Scientist: What stands out at this site on the lactose phosphotransferase system repressor from an unclassified Streptomyces?

Colleague: A glutamate on a helix, which the starting nanobody approaches with all three of its CDR loops. The structures and binding effects here are computed, not measured, and may be mistaken.

Scientist: The target sequence, possibly just one domain, is MPRAQRTPGRGLPCEERRELIAGTVRTKGRVRVADLVRELGVSRMTIHRDLQHLDARGLVRRIRSGADSVDPVGPPDPVGPVDPTASTAPAA

The starting nanobody is QVQLQESGGGLVQAGGSLRLSCAVSGIIVSKALIYWYRQAPGKQRELVAIIAKNGDTIYADSAKGRFTISRDNTKNTVYLQMDNLKPEDTAVYYCNAFRGYELYWGQGTQVTVSS

Modelled complex:
Amino acid sequence: MPRAQRTPGRGLPCEERRELIAGTVRTKGRVRVADLVRELGVSRMTIHRDLQHLDARGLVRRIRSGADSVDPVGPPDPVGPVDPTASTAPAA
Amino acid sequence: QVQLQESGGGLVQAGGSLRLSCAVSGIIVSKALIYWYRQAPGKQRELVAIIAKNGDTIYADSAKGRFTISRDNTKNTVYLQMDNLKPEDTAVYYCNAFRGYELYWGQGTQVTVSS
């Protein structure tokens, strides 16, 4: 039984890897270090450094086993018609 | 101004296929990380697929083998081909562009899979 993707390629440049991690955390809500190590093919230490860097920038929240999104939702709100009487804006 | 426009959602019977599109303006898709994710009723938002700047793809376990993310750089558009759809794939699907640690949002497109 073939496994799904093991590694997306050779090691990504540090900047792109950090961006990918940050975006993944934002979309999944939580990522584990072990999953990132497996998926990206880099060391646990590299993942921890990346998460520390992102946490310092406020882009993720580090936890013991990985990182949580600082915002668990993708879009900031359901972006639709601007309704000043909606519950999100008491008055305009 | 960065804009993302999702399209291609709708109602489809189980076993069917849909192709979602994310048309992007204001940034070059091959220079950004592009994500598809979805939020199903009663569930947390989850990643579906990523296409990296170099074209590498990553899929969530729920999408592997059924969904394919792709990119057309000449149209500055990213696609999500969804095959063998199931009722549990019912969700609002969003594309995001992530560049320089800034997220750019789509509005989402509803996919409903009837049994």

Numbering runs sequentially along each chain, with no antibody scheme. How do they meet?

Colleague: That glutamate is target E19. The nanobody lies along its helix as far as K28, and also reaches target loops around P8 and P75. Every substitution is in the nanobody, and each mutant is compared with its parent, the best design so far.

Scientist: Take Y35T in CDR1. The tyrosine hydrogen-bonds to the backbone of target L20 and rests against G23 and T24.

Colleague: The predicted effect is negative, so the parent stays. The mutant has no reliable placement on the target. Threonine is probably too short to span the gap to the helix.

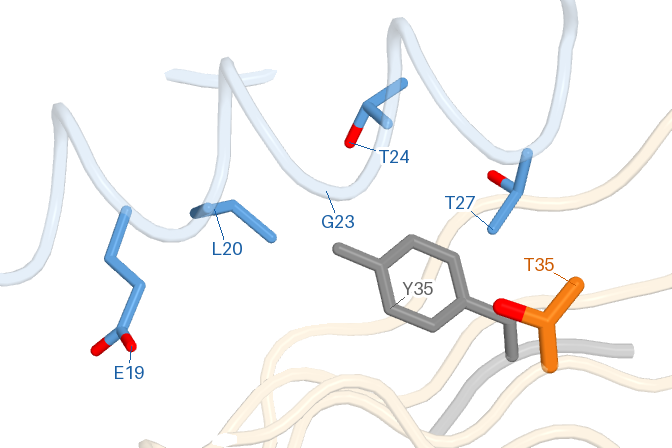
Y35T near target L20, G23 and T24, with the old side chain gray, the new one orange and target residues blue. Each close-up shows one of several predicted models, with close polar atoms joined by dashes; only those that persist from model to model count as bonds in the text.

Scientist: What about I50L+G100R+L103I? I50 in CDR2 grazes target L20 and T24. In CDR3, the G100 backbone hydrogen-bonds to target E19, and L103 lies against R26.

Colleague: The calculation disfavors it, and it is dropped. No dependable pose emerges. Replacing glycine could restrict the loop's backbone, but the substitutions cannot be judged separately.

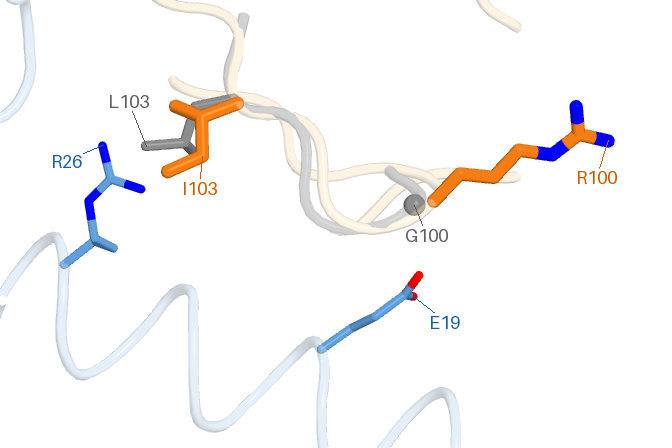
L103I and G100R laid onto the parent's pose, beside target E19 and R26.

Scientist: And A52L in CDR2, where alanine only brushes target E16?

Colleague: That is expected to enhance affinity, and it becomes the parent. Leucine reaches target P8 and L20, plausibly covering a nonpolar patch that alanine leaves open. Nanobody Y101 also gains a hydrogen bond to the target E19 backbone, while framework R45 loses touch with target P75.

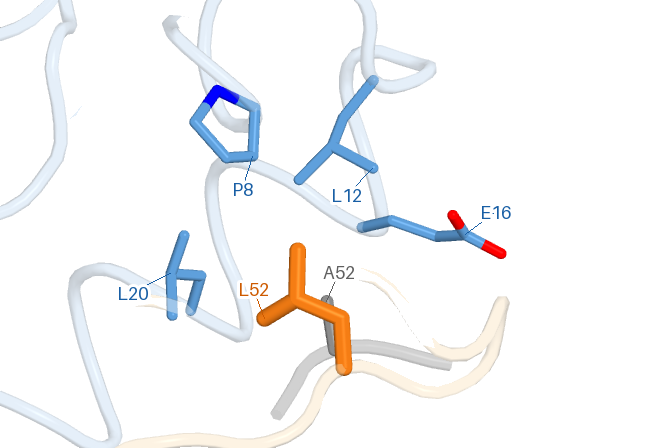
A52L among target P8, L12, E16 and L20.

Scientist: How does Y101R fare? Besides that hydrogen bond, this CDR3 tyrosine contacts target E19, A22, L54 and L59.

Colleague: It is far inferior by the score, and is not kept. The model cannot settle on a pose. Nearby glutamates might seem inviting for arginine, but the alanine and leucines probably suit an aromatic ring better than a charge.

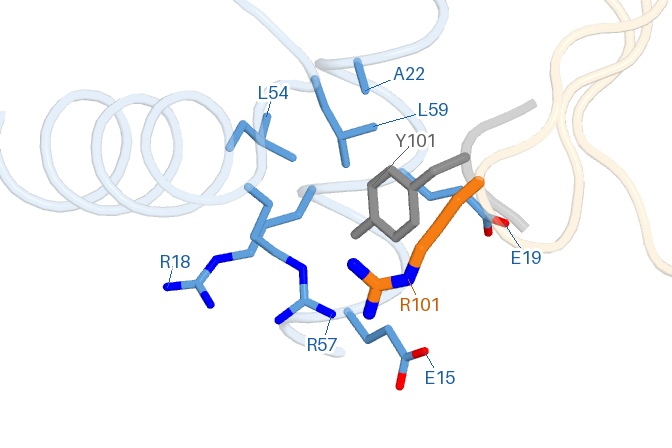
Y101R with target E15, E19, A22, L54 and L59.

Scientist: Consider I58Y in CDR2. The isoleucine sits against target P8 and L20.

Colleague: This is expected to reduce affinity, so isoleucine stays. Tyrosine keeps P8 but exchanges L20 for target E39. Giving up a nonpolar partner for the edge of a charged one may be a poor trade.

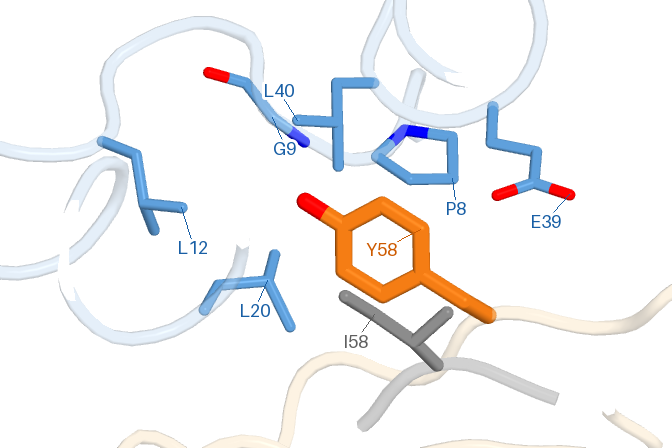
I58Y near target P8, L20 and E39.

Scientist: What of R99T in CDR3, where arginine has only a glancing contact with target E19?

Colleague: The calculation disfavors it, and the parent stands. Threonine is just as marginal, so the local contacts explain little. Elsewhere, nanobody Y35 loses target T27, and I58 loses target P8 and L20, which suggests an indirect effect.

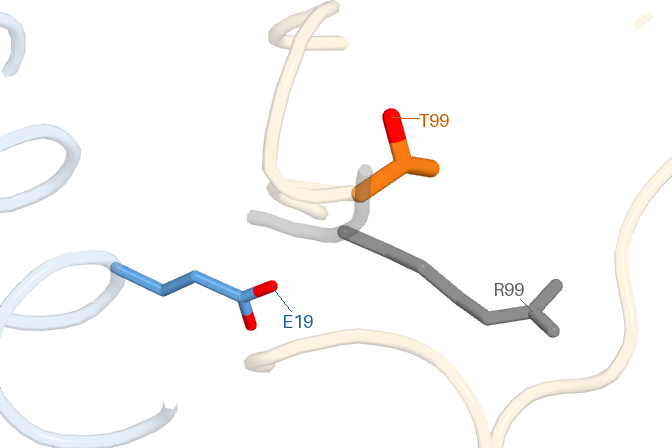
R99T beside target E19.

Scientist: Now Y35Q+R99W+L103Q. In this parent, Y35 hydrogen-bonds to the backbone of target L20 and T24 and leans on G23, T24 and T27. R99 skims target E19, and L103 meets R26.

Colleague: The predicted effect is strongly negative, and none is retained. The complex has no trustworthy arrangement. Losing Y35 is a reasonable suspect given Y35T, though the other substitutions may contribute.

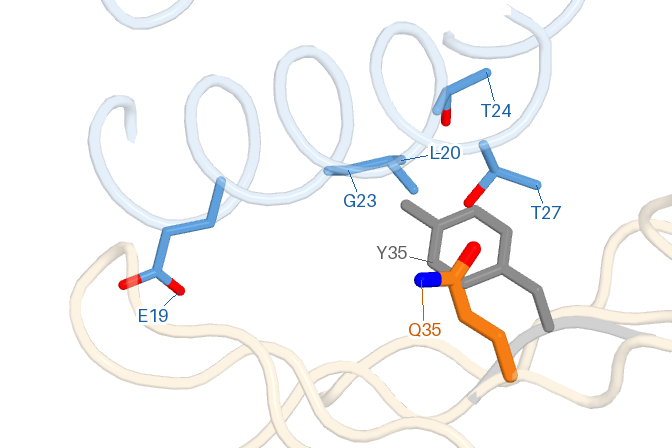
Y35Q with target L20, G23, T24 and T27.

Scientist: What happens with I28P+L33I+I34T, all in CDR1? L33 contacts target E19 and L20, while I28 and I34 have no lasting partner on the target.

Colleague: It is superior by the score and becomes the parent. I33 keeps the same partners, P28 and T34 remain off the interface, and framework W105 loses target P75. Those contacts don't explain the gain. Loop shape might, but no single substitution can take the credit.

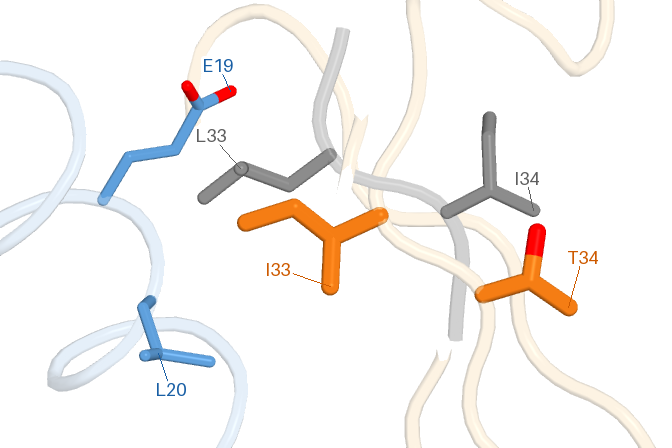
L33I and I34T near target E19 and L20.

Scientist: And V29A+R99H+L103A? V29 in CDR1 makes no persistent target contact, R99 grazes target E19, and L103 rests on R26.

Colleague: The calculation favors this mutant, so all three carry forward. A29 and H99 have no regular partners, and A103 only skims target R26. The pose shifts: nanobody Y35 gains a hydrogen bond to target T24, and framework Y37 gains bonds to target T27 and the K28 backbone, while nanobody N96 loses its bond to T27. The smaller side chains may together let the nanobody sit better along the helix.

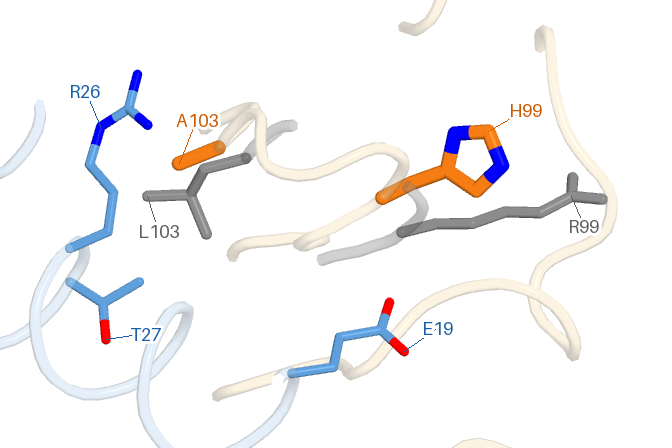
L103A and R99H with target E19, R26 and T27.

Scientist: Take Y101F. The tyrosine now hydrogen-bonds to target E15, contacts E19, A22 and L59, and bonds through its backbone to R26.

Colleague: It is expected to reduce affinity sharply, so tyrosine stays. In a shifted pose, phenylalanine keeps A22, L59 and the backbone bond, but loses E15 and E19. Only the hydroxyl is removed, which suggests that it anchors the ring through E15.

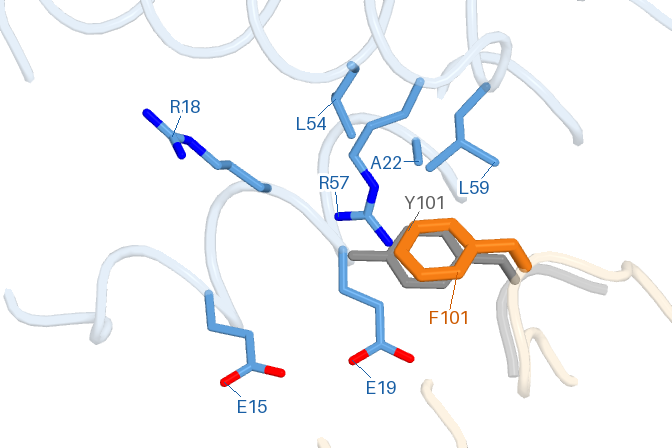
Y101F among target E15, E19, A22 and L59.

Scientist: What about K53R in CDR2? The lysine forms a salt bridge with target E19.

Colleague: That is strongly disfavored by the calculation and is discarded. Arginine bridges to both target E16 and E19 and lies against E16, so the contacts alone don't account for it. The pose moves, and accommodating the broader charged group may compromise the fit elsewhere.

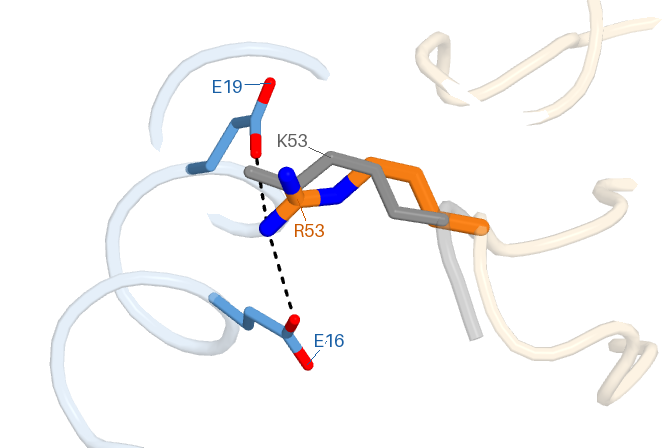
K53R beside target E16 and E19.

Scientist: And I50V+K53R+Y101Q? I50 contacts target L20, K53 pairs with E19, and Y101 links E15, E19, A22, R26 and L59.

Colleague: The predicted effect is very negative, leaving the parent in place. No convincing pose is found. K53R is already costly alone, and glutamine lacks tyrosine's ring and reach, so this says little about valine.

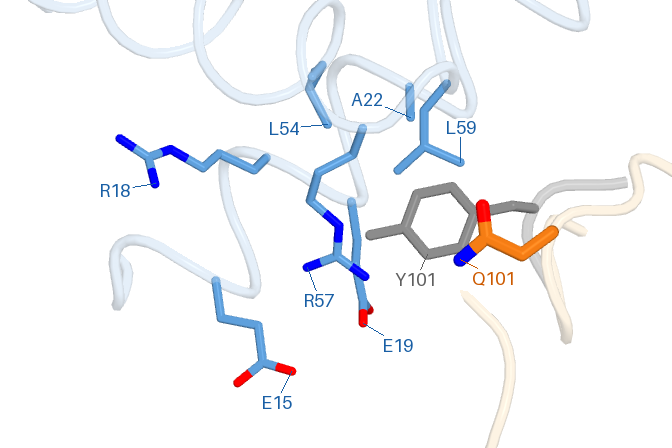
Y101Q with target E15, E19, A22 and L59.

Scientist: Consider Y35N+N54Q+D56V. Y35 has hydrogen bonds along target L20, G23 and T24 and also touches T27. In CDR2, N54 brushes target L12, and D56 brushes G9.

Colleague: By the score it is much inferior, and it is set aside. N35 has no stable contact, Q54 skims target L12, P13 and E16, and V56 meets P8. As the pose shifts, nanobody I33 and K53 pick up target E16, but Y37 loses its bond to K28, L52 loses L20, and framework Y94 loses P75. A short residue at 35 again seems unable to hold the helix, although it is not isolated here.

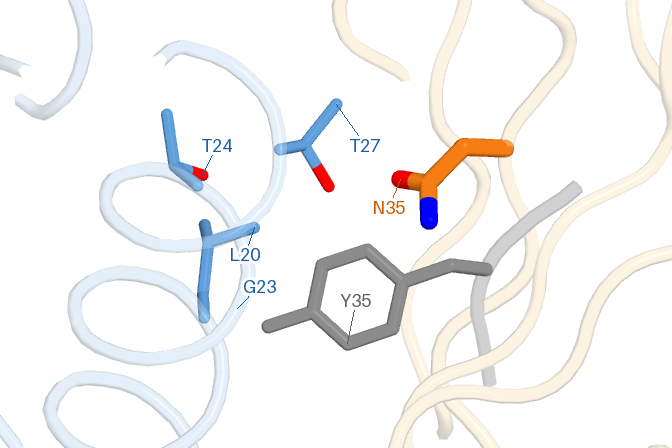
Y35N near target L20, G23, T24 and T27.

Scientist: How about L52I+I58Q+N96Y? L52 lies against target L12 and L20, I58 now only grazes P8 and L20, and N96 in CDR3 contacts T27.

Colleague: A large reduction in affinity is expected, so the parent remains. I52 keeps both leucines, Q58 meets target P8, and Y96 touches R26 and T27. The pose shifts and adds some contacts, including nanobody Y101 with target L54. However, target R26 loses both its bond to the Y101 backbone and its salt bridge with nanobody E102, and I50 loses target L20. Those losses may outweigh the additions.

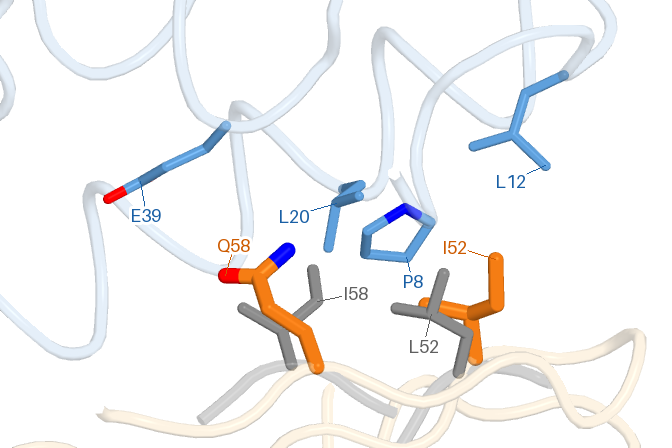
L52I and I58Q among target P8, L12, L20 and E39.

Scientist: Then L52Y+D56Y+I58F? Again L52 covers target L12 and L20, with D56 lightly touching G9, and I58 lightly touching P8 and L20.

Colleague: The calculation heavily disfavors it, and it goes no further. Its placement is uncertain. So many aromatic rings may crowd this side of CDR2, with no one of them clearly responsible.

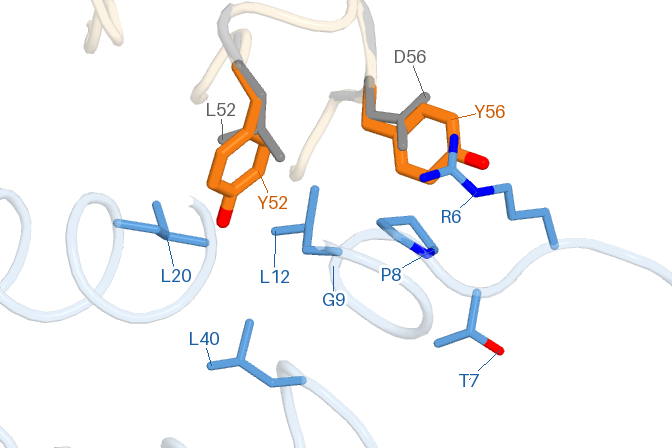
L52Y and D56Y laid onto the parent's pose, near target P8, G9, L12 and L20.

Scientist: What of L52F+D56L+Y101F? L52 and D56 have those same partners, and Y101 bonds to target E15 and R26 while contacting E19, A22 and L59.

Colleague: The predicted effect is strongly negative, so nothing carries forward. The model offers no firm pose. Y101F alone is already a large setback, which leaves the CDR2 substitutions hard to judge.

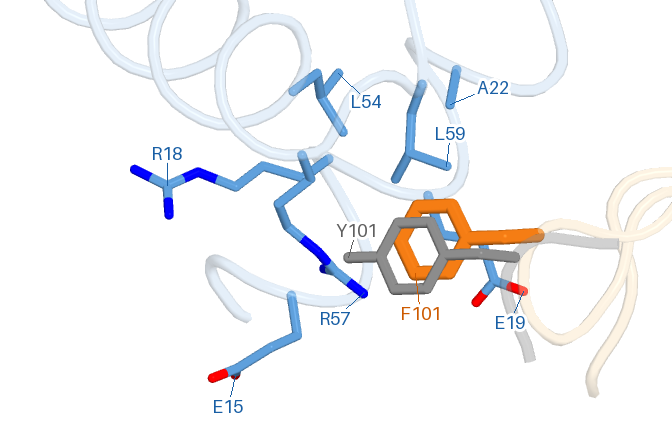
Y101F with target E15, E19, A22 and L59.

Scientist: And I33N in CDR1, where isoleucine rests against target E19 and L20?

Colleague: It is far inferior by the score, and isoleucine is kept. No reliable complex is predicted. Both leucine and isoleucine make these contacts, so the position probably needs a nonpolar side chain against L20 and the carbon stem of E19.

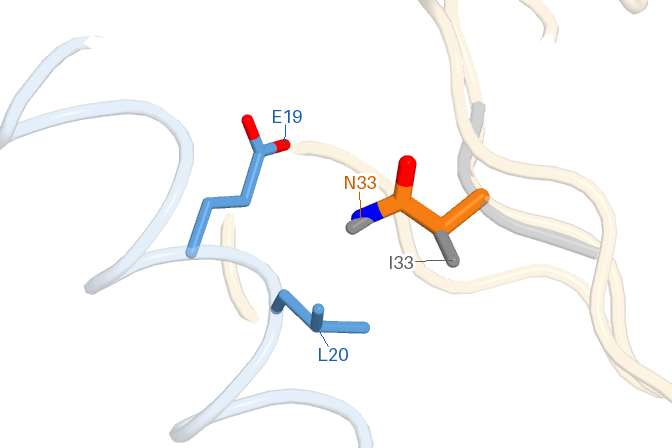
I33N laid onto the parent's pose, beside target E19 and L20.

Scientist: Take E102D in CDR3. The glutamate forms a salt bridge with target R26.

Colleague: That is expected to reduce affinity, and the parent holds. The pose moves, and aspartate hardly reaches R26. It has the same charge but is one methylene shorter, so length appears to matter.

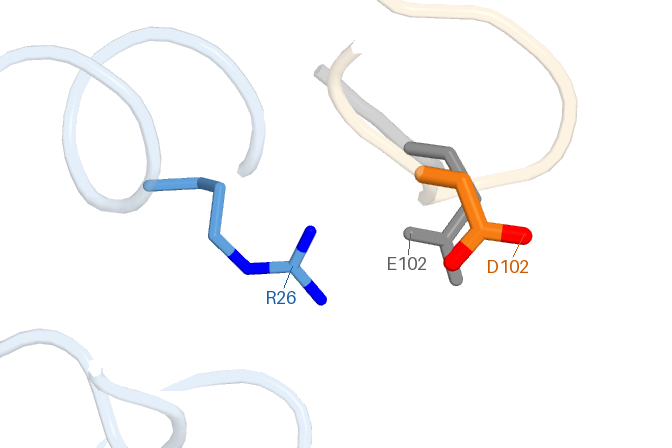
E102D beside target R26.

Scientist: What about I58W+F98S+Y101V? I58 skims target P8 and L20, F98 in CDR3 covers E19, A22, G23 and R26, and Y101 spans E15, E19, A22, R26 and L59.

Colleague: It is strongly disfavored by the calculation and is not adopted. The pose is unresolved. Removing both rings probably strips much of CDR3's cover from the helix, though the tryptophan could also interfere.

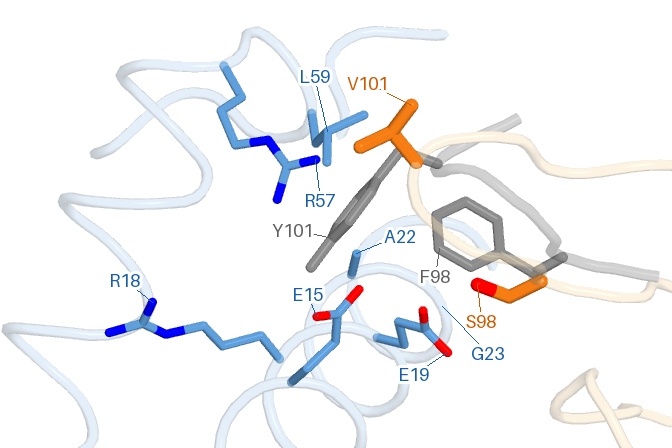
Y101V and F98S with target E15, E19, A22, G23 and L59.

Scientist: Which design comes out best overall?

Colleague: The one carrying I28P+V29A+L33I+I34T+A52L+R99H+L103A. It is far superior to the start by the score, and its predicted interface is moderately confident. Its sequence is QVQLQESGGGLVQAGGSLRLSCAVSGIPASKAITYWYRQAPGKQRELVAIILKNGDTIYADSAKGRFTISRDNTKNTVYLQMDNLKPEDTAVYYCNAFHGYEAYWGQGTQVTVSS

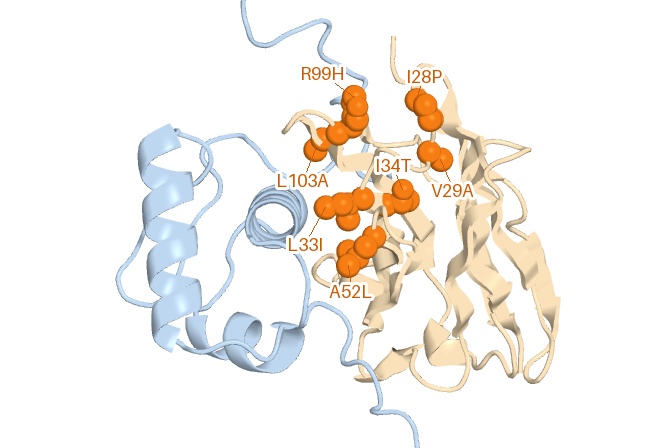
The whole final complex, with the target pale blue, the nanobody pale orange and side chains that differ from the start as orange spheres.

Scientist: So what does this target want from a binder?

Colleague: The predictions favor close coverage of the target helix from E15 to K28. Nanobody Y35 and Y37 supply rings and hydrogen bonds along it, and Y101 pairs a ring against target A22 and L59 with a hydroxyl for E15. F98 covers the middle of the helix, while framework Y94 and W105 meet the target loop at P75, although none of these three is tested alone.

Around target L20, the calculation favors aliphatic side chains: isoleucine at 33, 50 and 58, and leucine at 52, the one gain traced to a single substitution. The charged partners it prefers are lysine at 53 for target E19 and glutamate at 102 for target R26. Alanine at 103 and histidine at 99 are favored only as part of a group.

The predictions argue against shortening Y35 or E102, removing the ring or hydroxyl of Y101, making position 33 polar, or loading CDR2 with aromatics. Even swaps that look conservative, such as K53R, can move the pose, and extra contacts need not mean higher predicted affinity.